The target is a SnoaL-like domain-containing protein from Chloroflexota.

Target sequence: MDDQSPEAIVRAFVDHVNGGNLAGIASLLSDDIVFIDASGNVHRRDKSFMAGYLAQFPEYRIHVHGILLSGNGVAIIGQTTGSHVSPQVEANETIVWAAEVRDGLIAEWRIYAESE

Starting minibinder sequence: QRFRFRRGNFTFEVVIENPIFGREFLIQLREQFLQLELEFREEEEEILEEGDEEEVEEALEEVERARQRLMRKRFRKIKKYVRKQKRRAERRQ

A model of the two together, with the target as the first chain:
């Protein structure tokens, strides 16, 4: 796998999230990063958008089950453990994280959750 | 496992790391994801051509919320369909 590919960059980002590596996370985000959370709230130009969440939920893990790749777009399909959502919901909920990679950096990060 | 597909002028890849998300489920999800992108692209382009920076940003946020709601709905529908197909296969042993 080319380590500069959109897939490699997004996989490295997920590895940093799972390792709680805030510096690693920020290093892979563009200065004009757009983060859209599961409620549809938009957060712009904040490379530290994961910092508070990971401090509150240090056991948070993204478990990758599948990946869709198209051009600069990468969609990760999977589940979480250790999030703010109950373990029962997590075990039955599938989440899609959709990323756009530009110039070797993540420029967009969107969360689609089933939520019930 | 890694699969390459061609749909019209688009090529995409599907990577399966957990077989609970079978190949057909990921293909269906990709099709819905692409369809949503195409449906919203014209609206986003119109918004970017009009208004000042604050009006554009607010309008794009509304589009993002609408996109998330619709994707969530379609994702549930696809998951329900896949579960139904699994149950049919199990009964036909």
């Amino acid at each position: 796998m080319d380590d500069q590919s959109p897939e490699a960059i997004v996989r490295a980002f997920v590895d940093h999230v799972n390792g709680g590596n805030l510096a690693g996370i920020a290093s892979l985000l563009s200065d004009d990063i757009v983060f859209i959370d599961a409620s549809g709230n938009v957060h712009r130009r904040d490379k530290s958008f994961m910092a508070g969440y990971l401090a509150q939920f240090p056991e948070y893990r993204i478990h990758v089950h599948g990946i869709l790749l198209s051009g600069n777009g990468v969609a990760i399909i999977g589940q979480t453990t250790g999030s703010h959502v109950s373990p029962q919901v997590e075990a039955n909920e599938t989440i899609v994280w959709a990323a756009e990679v530009r110039d070797g950096l993540i420029a967009e990060w969107r969360i689609y959750a089933e939520s019930e | 496992q890694r699969f390459r597909f061609r749909r019209g002028n688009f090529t995409f890849e599907v990577v399966i790391e957990n077989p609970i998300f079978g190949r057909e489920f990921l293909i269906q999800l990709r099709e819905q994801f692409l369809q949503l992108e195409l449906e919203f692209r014209e609206e986003e382009e119109e918004i970017l051509e009009e208004g000042d920076e604050e009006e554009v940003e607010e309008a794009l946020e509304e589009v993002e919320r609408a996109r998330q709601r619709l994707m969530r709905k379609r994702f549930r529908k696809i998951k329900k369909y896949v579960r139904k197909q699994k149950r049919r296969a199990e009964r036909r042993q």

All structures and effects reported here are computed with a structural model and, although plausible, have not been verified by measurement.

## Step 1: T11E

T11E puts a negative charge on the binder's second strand. The starting design, which is the first baseline, cannot be placed reliably on the target, so Thr11 has no assignable contacts. Predicted binding is essentially unchanged. The placement remains uncertain with Glu11, and the mutation is not kept.

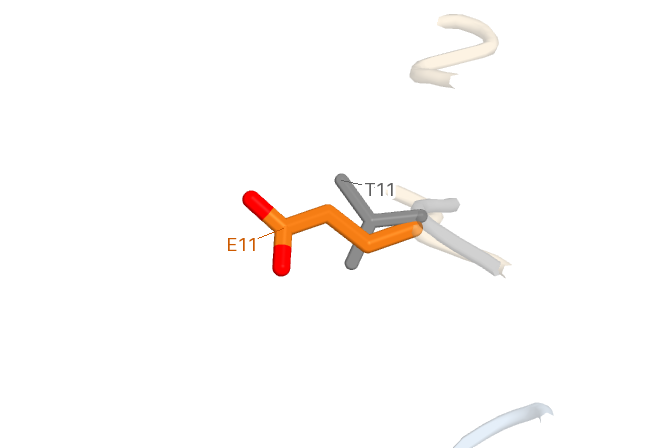
The T11E site, with no target residue near enough to draw; close-ups show the old side chain in gray, the new one in orange and any target residues in blue. Each close-up shows one of several predicted models, with close polar atoms joined by dashes; the text counts only contacts that most of the models share.

## Step 2: R2Q, F25P

R2Q removes a charge from the binder's first strand, and F25P puts proline in its first helix. Neither original residue has a known partner. The variant ranks lower and is dropped. It also lacks a defined binding mode, so contacts offer no explanation, although proline may disturb the helix's backbone hydrogen bonds.

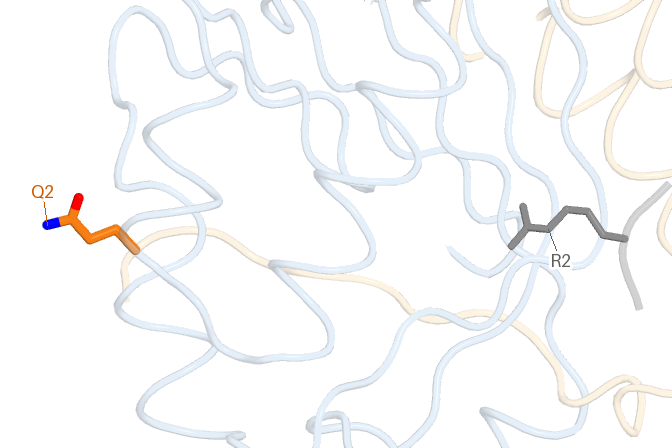
R2Q, with the old binder overlaid on the new pose and no target residue within drawing range.

## Step 3: F21L, L29Y, E61Q

F21L shrinks a binder loop residue, L29Y adds an aromatic ring to the first helix, and E61Q neutralizes a charge on the second. None of the replaced residues has established contacts. Computed binding stays about level. The binder still has no dependable orientation, and the baseline stands.

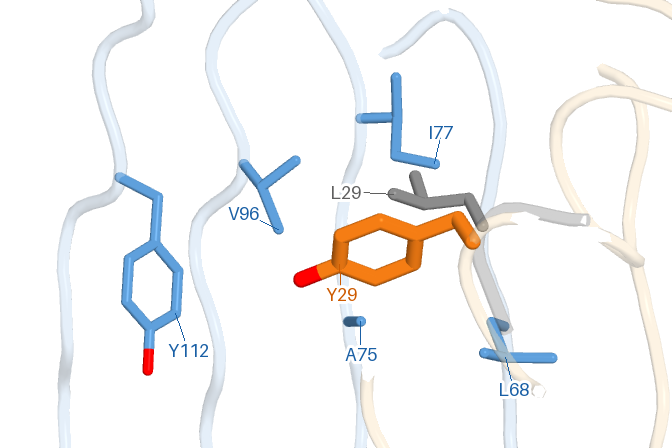
L29Y, shown with target Leu68, Ala75, Ile77, Val96 and Tyr112.

## Step 4: E13A, I16L, Q68M

E13A and I16L alter the binder's second strand, while Q68M trades an amide for a nonpolar side chain on the second helix. What the old residues touch is unknown. The combination is predicted to impair binding and is discarded. No reliable interface emerges to show which mutation is responsible.

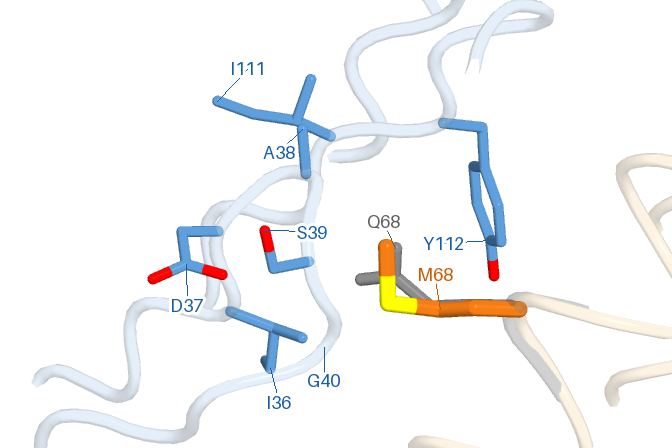
Q68M beside target residues Ile36 to Gly40, Ile111 and Tyr112.

## Step 5: R2M

R2M replaces binder Arg2, whose partners are undefined, with an uncharged, flexible side chain. Computed binding goes down, so arginine stays. The complex remains unresolved, but both variants lacking Arg2 rank lower, which suggests that its positive charge is useful against this acidic target.

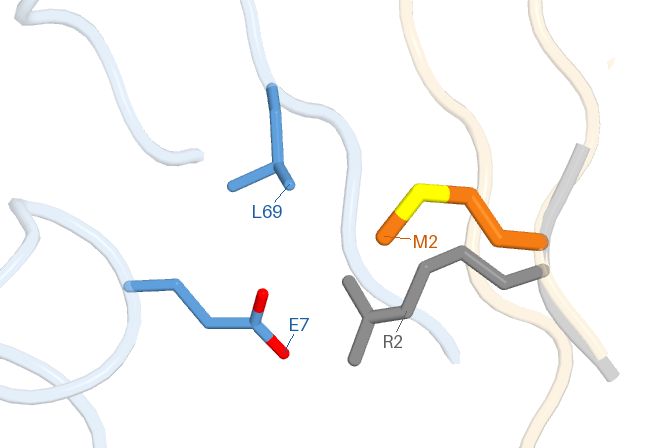
R2M with target Glu7 and Leu69.

## Step 6: F12A, E64R, F75L

F12A and F75L remove aromatic rings from the binder's second strand and second helix, and E64R reverses a charge on that helix. No contacts can be assigned to the original residues. The variant ranks about the same and is not adopted. With neither design reliably docked, the tie says little about these positions in a formed interface.

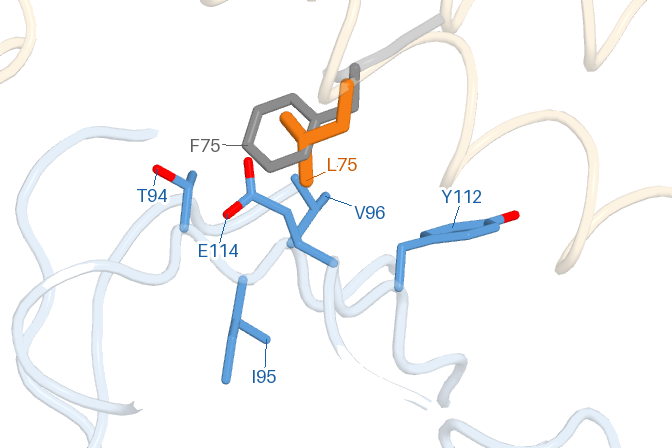
F75L with target Thr94, Ile95, Val96, Tyr112 and Glu114.

## Step 7: F21Y, R30L, E31I

F21Y adds a hydroxyl to a binder loop residue, while R30L and E31I make two charged positions on the first helix hydrophobic. The old residues again have no defined partners. Predicted binding is greatly improved, and the variant becomes the baseline.

The binder now takes a definite position. Its Tyr21 lies against target His65, Ile77 and Thr94, and its Leu30 meets target Leu68, while Ile31 makes no consistent contact. Leucine plausibly suits this nonpolar patch better than arginine, whose charge is costly to bury, but the gain belongs to the three mutations as a set.

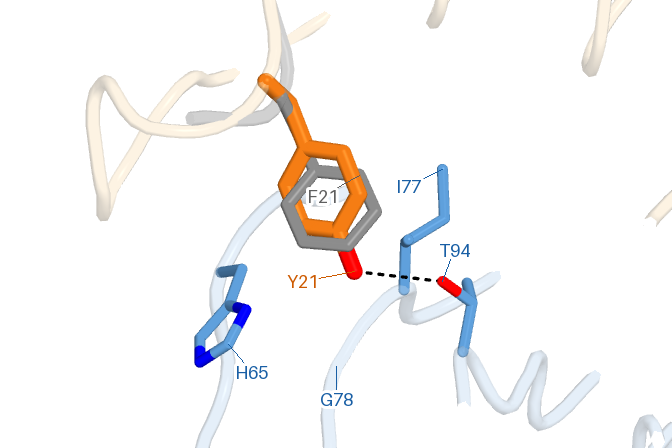
F21Y among target His65, Ile77, Gly78 and Thr94.

## Step 8: L26I, R67E, R72Y

L26I changes a first-helix residue that rests on target Ile77, and R67E and R72Y replace two arginines on the second helix. Binder Arg67 lies against target Arg110 and Tyr112. Binder Arg72 hydrogen-bonds to the backbone of target Ala38, touches Glu114 and forms a salt bridge with Glu116.

Computed binding falls sharply, and the baseline is retained. The variant no longer docks reliably. Loss of the Arg72 salt bridge is one possible cause, and the poorer fit of β-branched isoleucine in a helix is another.

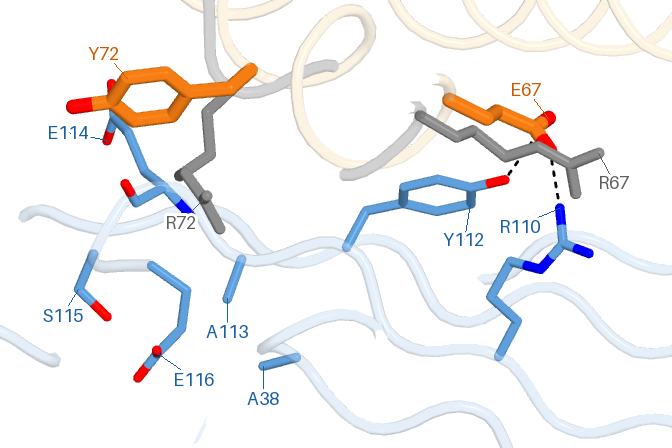
R72Y and R67E, with target residues including Ala38, Arg110, Tyr112, Glu114 and Glu116.

## Step 9: E17Y, E37L, R41Q

E17Y replaces a binder loop glutamate that forms a salt bridge with target Arg11 and contacts Val64 and His65. On the first helix, E37L replaces a residue that pairs with target Arg110 and hydrogen-bonds to Tyr112, and R41Q changes one with no steady partner.

The mutations are predicted to diminish binding and are not carried forward. Tyr17 keeps the backbone hydrogen bond to target His65 and hydrogen-bonds to Arg11, but Leu37 only grazes Tyr112. Giving up two salt bridges probably costs more than the tyrosine's added packing returns.

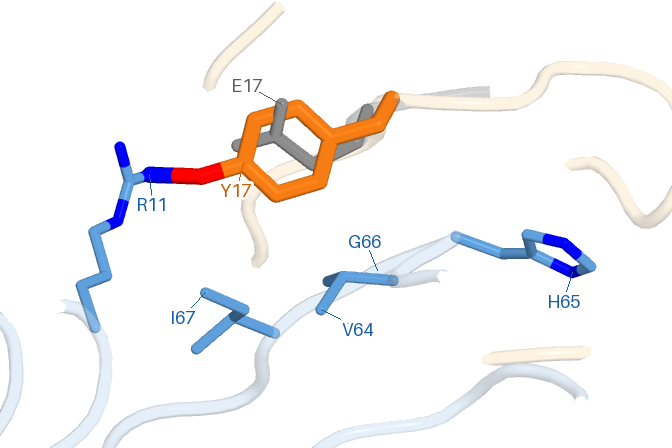
E17Y with target Arg11 and Val64 to Ile67.

## Step 10: R67F, M71I, R72H

R67F, M71I and R72H all lie on the binder's second helix. Arg67 and Met71 both contact target Tyr112, and Arg72 reaches target Ala38, Glu114 and Glu116. This variant ranks far lower and is set aside. Its placement becomes uncertain, as in step 8. Both variants replace Arg67 and Arg72, which hints that positive charge on this face matters, though neither isolates a single position.

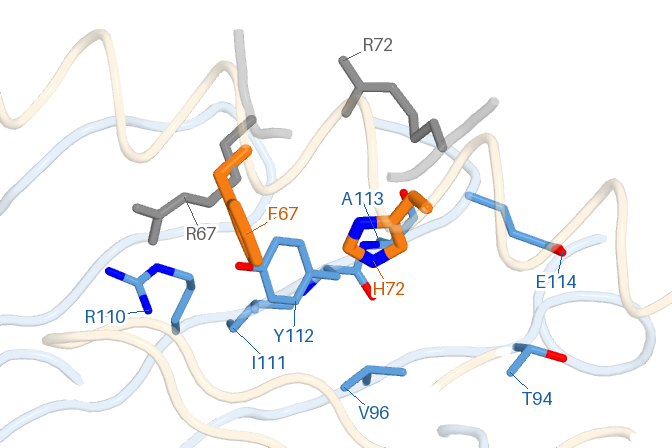
R72H and R67F, overlaid on the earlier design's pose, with target Thr94, Val96 and Arg110 to Glu114.

## Step 11: V15H, R41I, E57F

V15H alters a second-strand residue whose backbone pairs with that of target Ile67. R41I changes a first-helix residue with no lasting contact, and E57F a second-helix residue that brushes target Arg44. Predicted binding is reduced, leaving the baseline in place.

His15 preserves the backbone pairing and adds a hydrogen bond to target Glu7, and Phe57 settles against Arg44, but binder Glu17 loses its contact with target Val64. These changes do not clearly explain the decline, and they show that added contacts need not raise a design's rank.

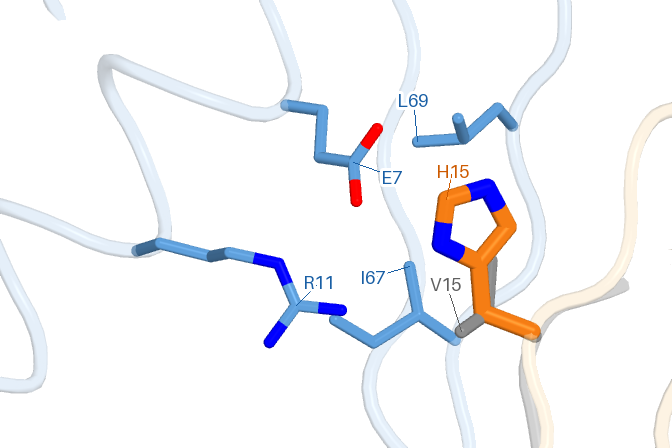
V15H with target Glu7, Arg11, Ile67 and Leu69.

## Step 12: T11E, R67K

T11E returns, now alongside R67K. Binder Thr11 lightly touches target Leu69 and Ser70, while Arg67 lies against target Tyr112 and the similarly charged Arg110. The pair is predicted to improve binding, and both mutations enter the baseline.

Glu11 makes the same marginal contacts as threonine. Lys67 stays on Tyr112 and remains near Arg110 without pressing against it, while binder Tyr21 loses contact with target His65. Lysine may ease crowding between the positive groups while preserving the helix's charge. T11E made no difference in step 1, but that design had no defined interface, so it could still contribute here.

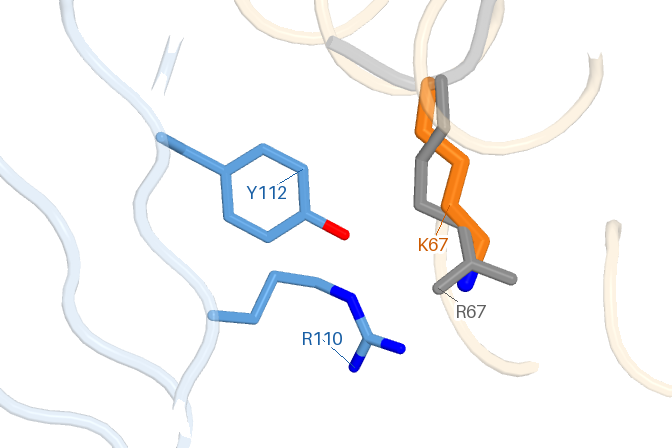
R67K next to target Arg110 and Tyr112.

## Step 13: N18D, I20L, Q68E

N18D and I20L change two binder loop residues that contact target His65, with Asn18 also bonding to it backbone to backbone. Q68E replaces a second-helix glutamine that hydrogen-bonds to the backbone of target Asp37 and Ile111.

Computed binding drops steeply, and the mutations are rejected. The variant has no dependable binding mode. Although the side chains keep similar sizes, two amides become carboxylates. Glutamate cannot donate a side-chain hydrogen bond to a backbone carbonyl, and the acidic target may repel the added charges.

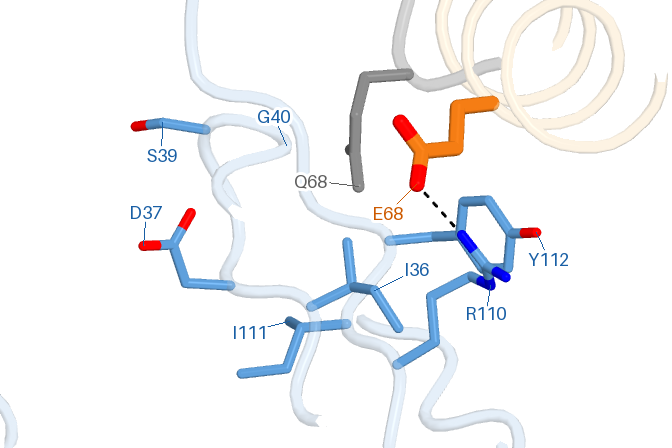
Q68E with target residues including Asp37, Gly40, Arg110, Ile111 and Tyr112.

## Step 14: F25E

F25E puts a carboxylate on the binder's first helix in place of a ring that rests on target Thr94. This single mutation is predicted to boost binding greatly and joins the baseline.

Glu25 itself has no steady contact with the target, but the binder shifts. Its Glu11 gains a backbone hydrogen bond to target Ser70, Val14 meets target Leu68, and Tyr21 regains target His65. Meanwhile binder Phe12, Ile20 and Leu29 lose their contacts with Leu68, His65 and Ile77, respectively. The benefit seems indirect: replacing a bulky ring with a group that prefers solvent may let the second strand seat better.

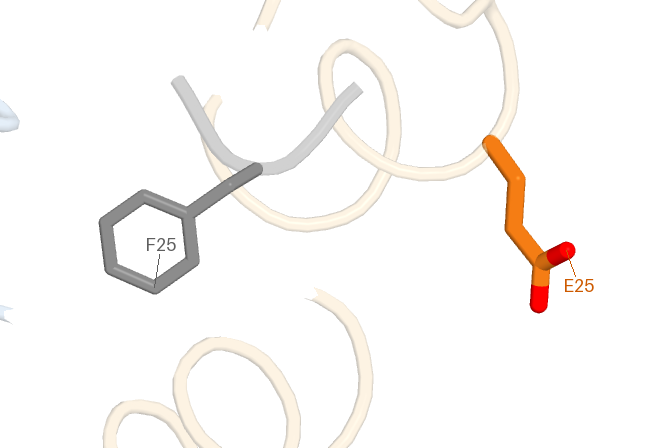
F25E, with the old binder superimposed on the new pose and no target residue close enough to show.

## Step 15: E11I, V14S, E17W

E11I and V14S alter the second strand, where binder Glu11 makes a backbone hydrogen bond to target Ser70 and Val14 contacts target Leu68. E17W replaces the loop residue that engages target Arg11, Val64 and His65. The variant ranks lower and is not kept.

Ile11 retains the backbone bond, but Ser14 only skims target Ile67 and Leu68. Trp17 lies against target Gly66 and Ile77, without the former salt bridge or backbone bond, and binder Leu30 loses Leu68. New contacts from binder Phe12, Ile31 and Phe33 apparently do not compensate. Together with step 9, this suggests that glutamate suits position 17 better than an aromatic residue.

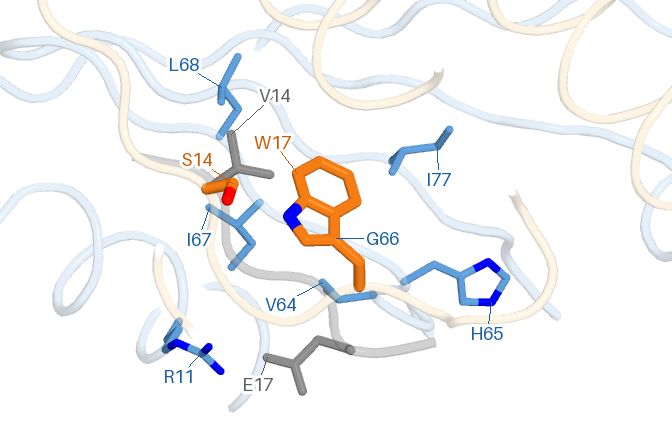
E17W and V14S with target Arg11, Val64 to Leu68, and Ile77.

## Step 16: L30H, L38A, Q68G

L30H and L38A change the first helix, where binder Leu30 covers target Leu68 and Ile77 and Leu38 just reaches target Ser70 and Gly73. Q68G removes a second-helix side chain that now hydrogen-bonds to the backbone of target Gly40. Predicted binding is greatly reduced, and the baseline holds.

His30 keeps Leu68 but loses Ile77, Ala38 has no consistent partner, and Gly68 merely brushes target Tyr112. Binder Leu34 also loses some packing, and Glu11 its bond to target Ser70. Poorer hydrophobic coverage, lost hydrogen bonds and glycine's tendency to loosen a helix may all contribute.

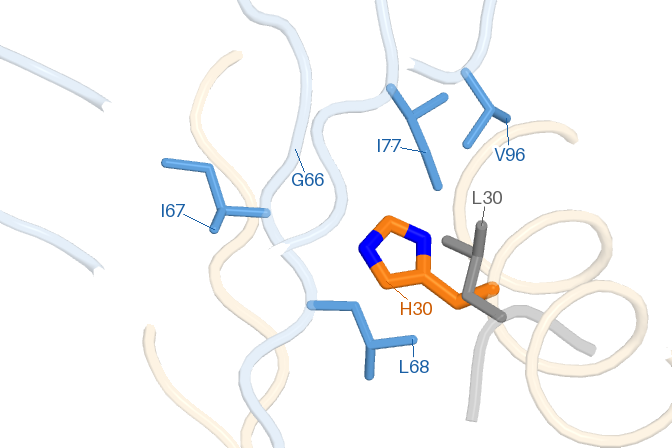
L30H with target Gly66, Ile67, Leu68, Ile77 and Val96.

## The final design and what the predictions favor

The best design is the one from step 14. It carries T11E, F21Y, F25E, R30L, E31I and R67K, ranks far above the start and has a confidently predicted interface.

Final sequence: QRFRFRRGNFEFEVVIENPIYGREELIQLLIQFLQLELEFREEEEEILEEGDEEEVEEALEEVERAKQRLMRKRFRKIKKYVRKQKRRAERRQ

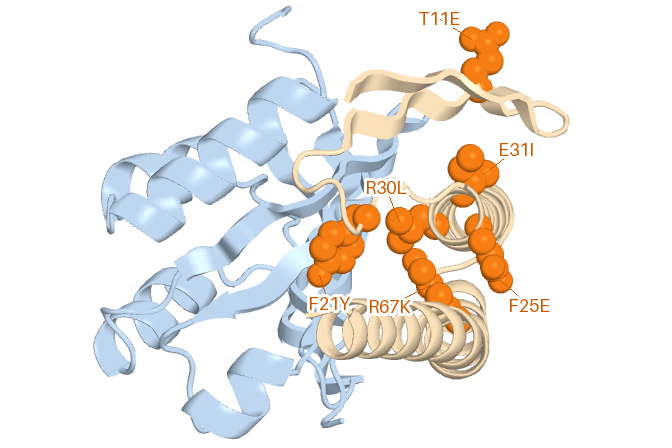
The final complex, with the target in pale blue, the binder in pale orange and side chains that differ from the start as orange spheres.

The predictions favor a binder that pairs its backbone with the target strand from His65 to Ser70, here through binder positions 11, 13, 15, 17 and 18. Beside that strand they favor aromatic and aliphatic side chains. Binder Val14, Tyr21, Leu30, Phe33 and Leu34 cover the patch around target Leu68, Ala75, Ile77 and Val96, while Met71 and Phe75 meet target Tyr112.

Around this core, the modelled interface uses complementary charges. Binder Arg2 pairs with target Glu7, Glu17 with Arg11, Arg41 with Glu100, Glu64 with Arg110, Lys67 with Glu108, and Arg76 and Lys79 with Glu114. Hydrogen-bond donors suit binder positions 68 and 72, where glutamine and arginine reach the target backbone at Gly40 and Ala38. Most of these preferences rest on contacts or grouped mutations. Only two come from single changes: arginine over methionine at position 2, and glutamate over phenylalanine at position 25.

The predictions disfavor combinations that put an aromatic residue at binder position 17, make position 14 or 30 polar, replace Gln68, or strip the positive charges from positions 67 and 72. They favor preserving the backbone pairing, the hydrophobic core and the surrounding salt bridges over adding bulk to gain contacts.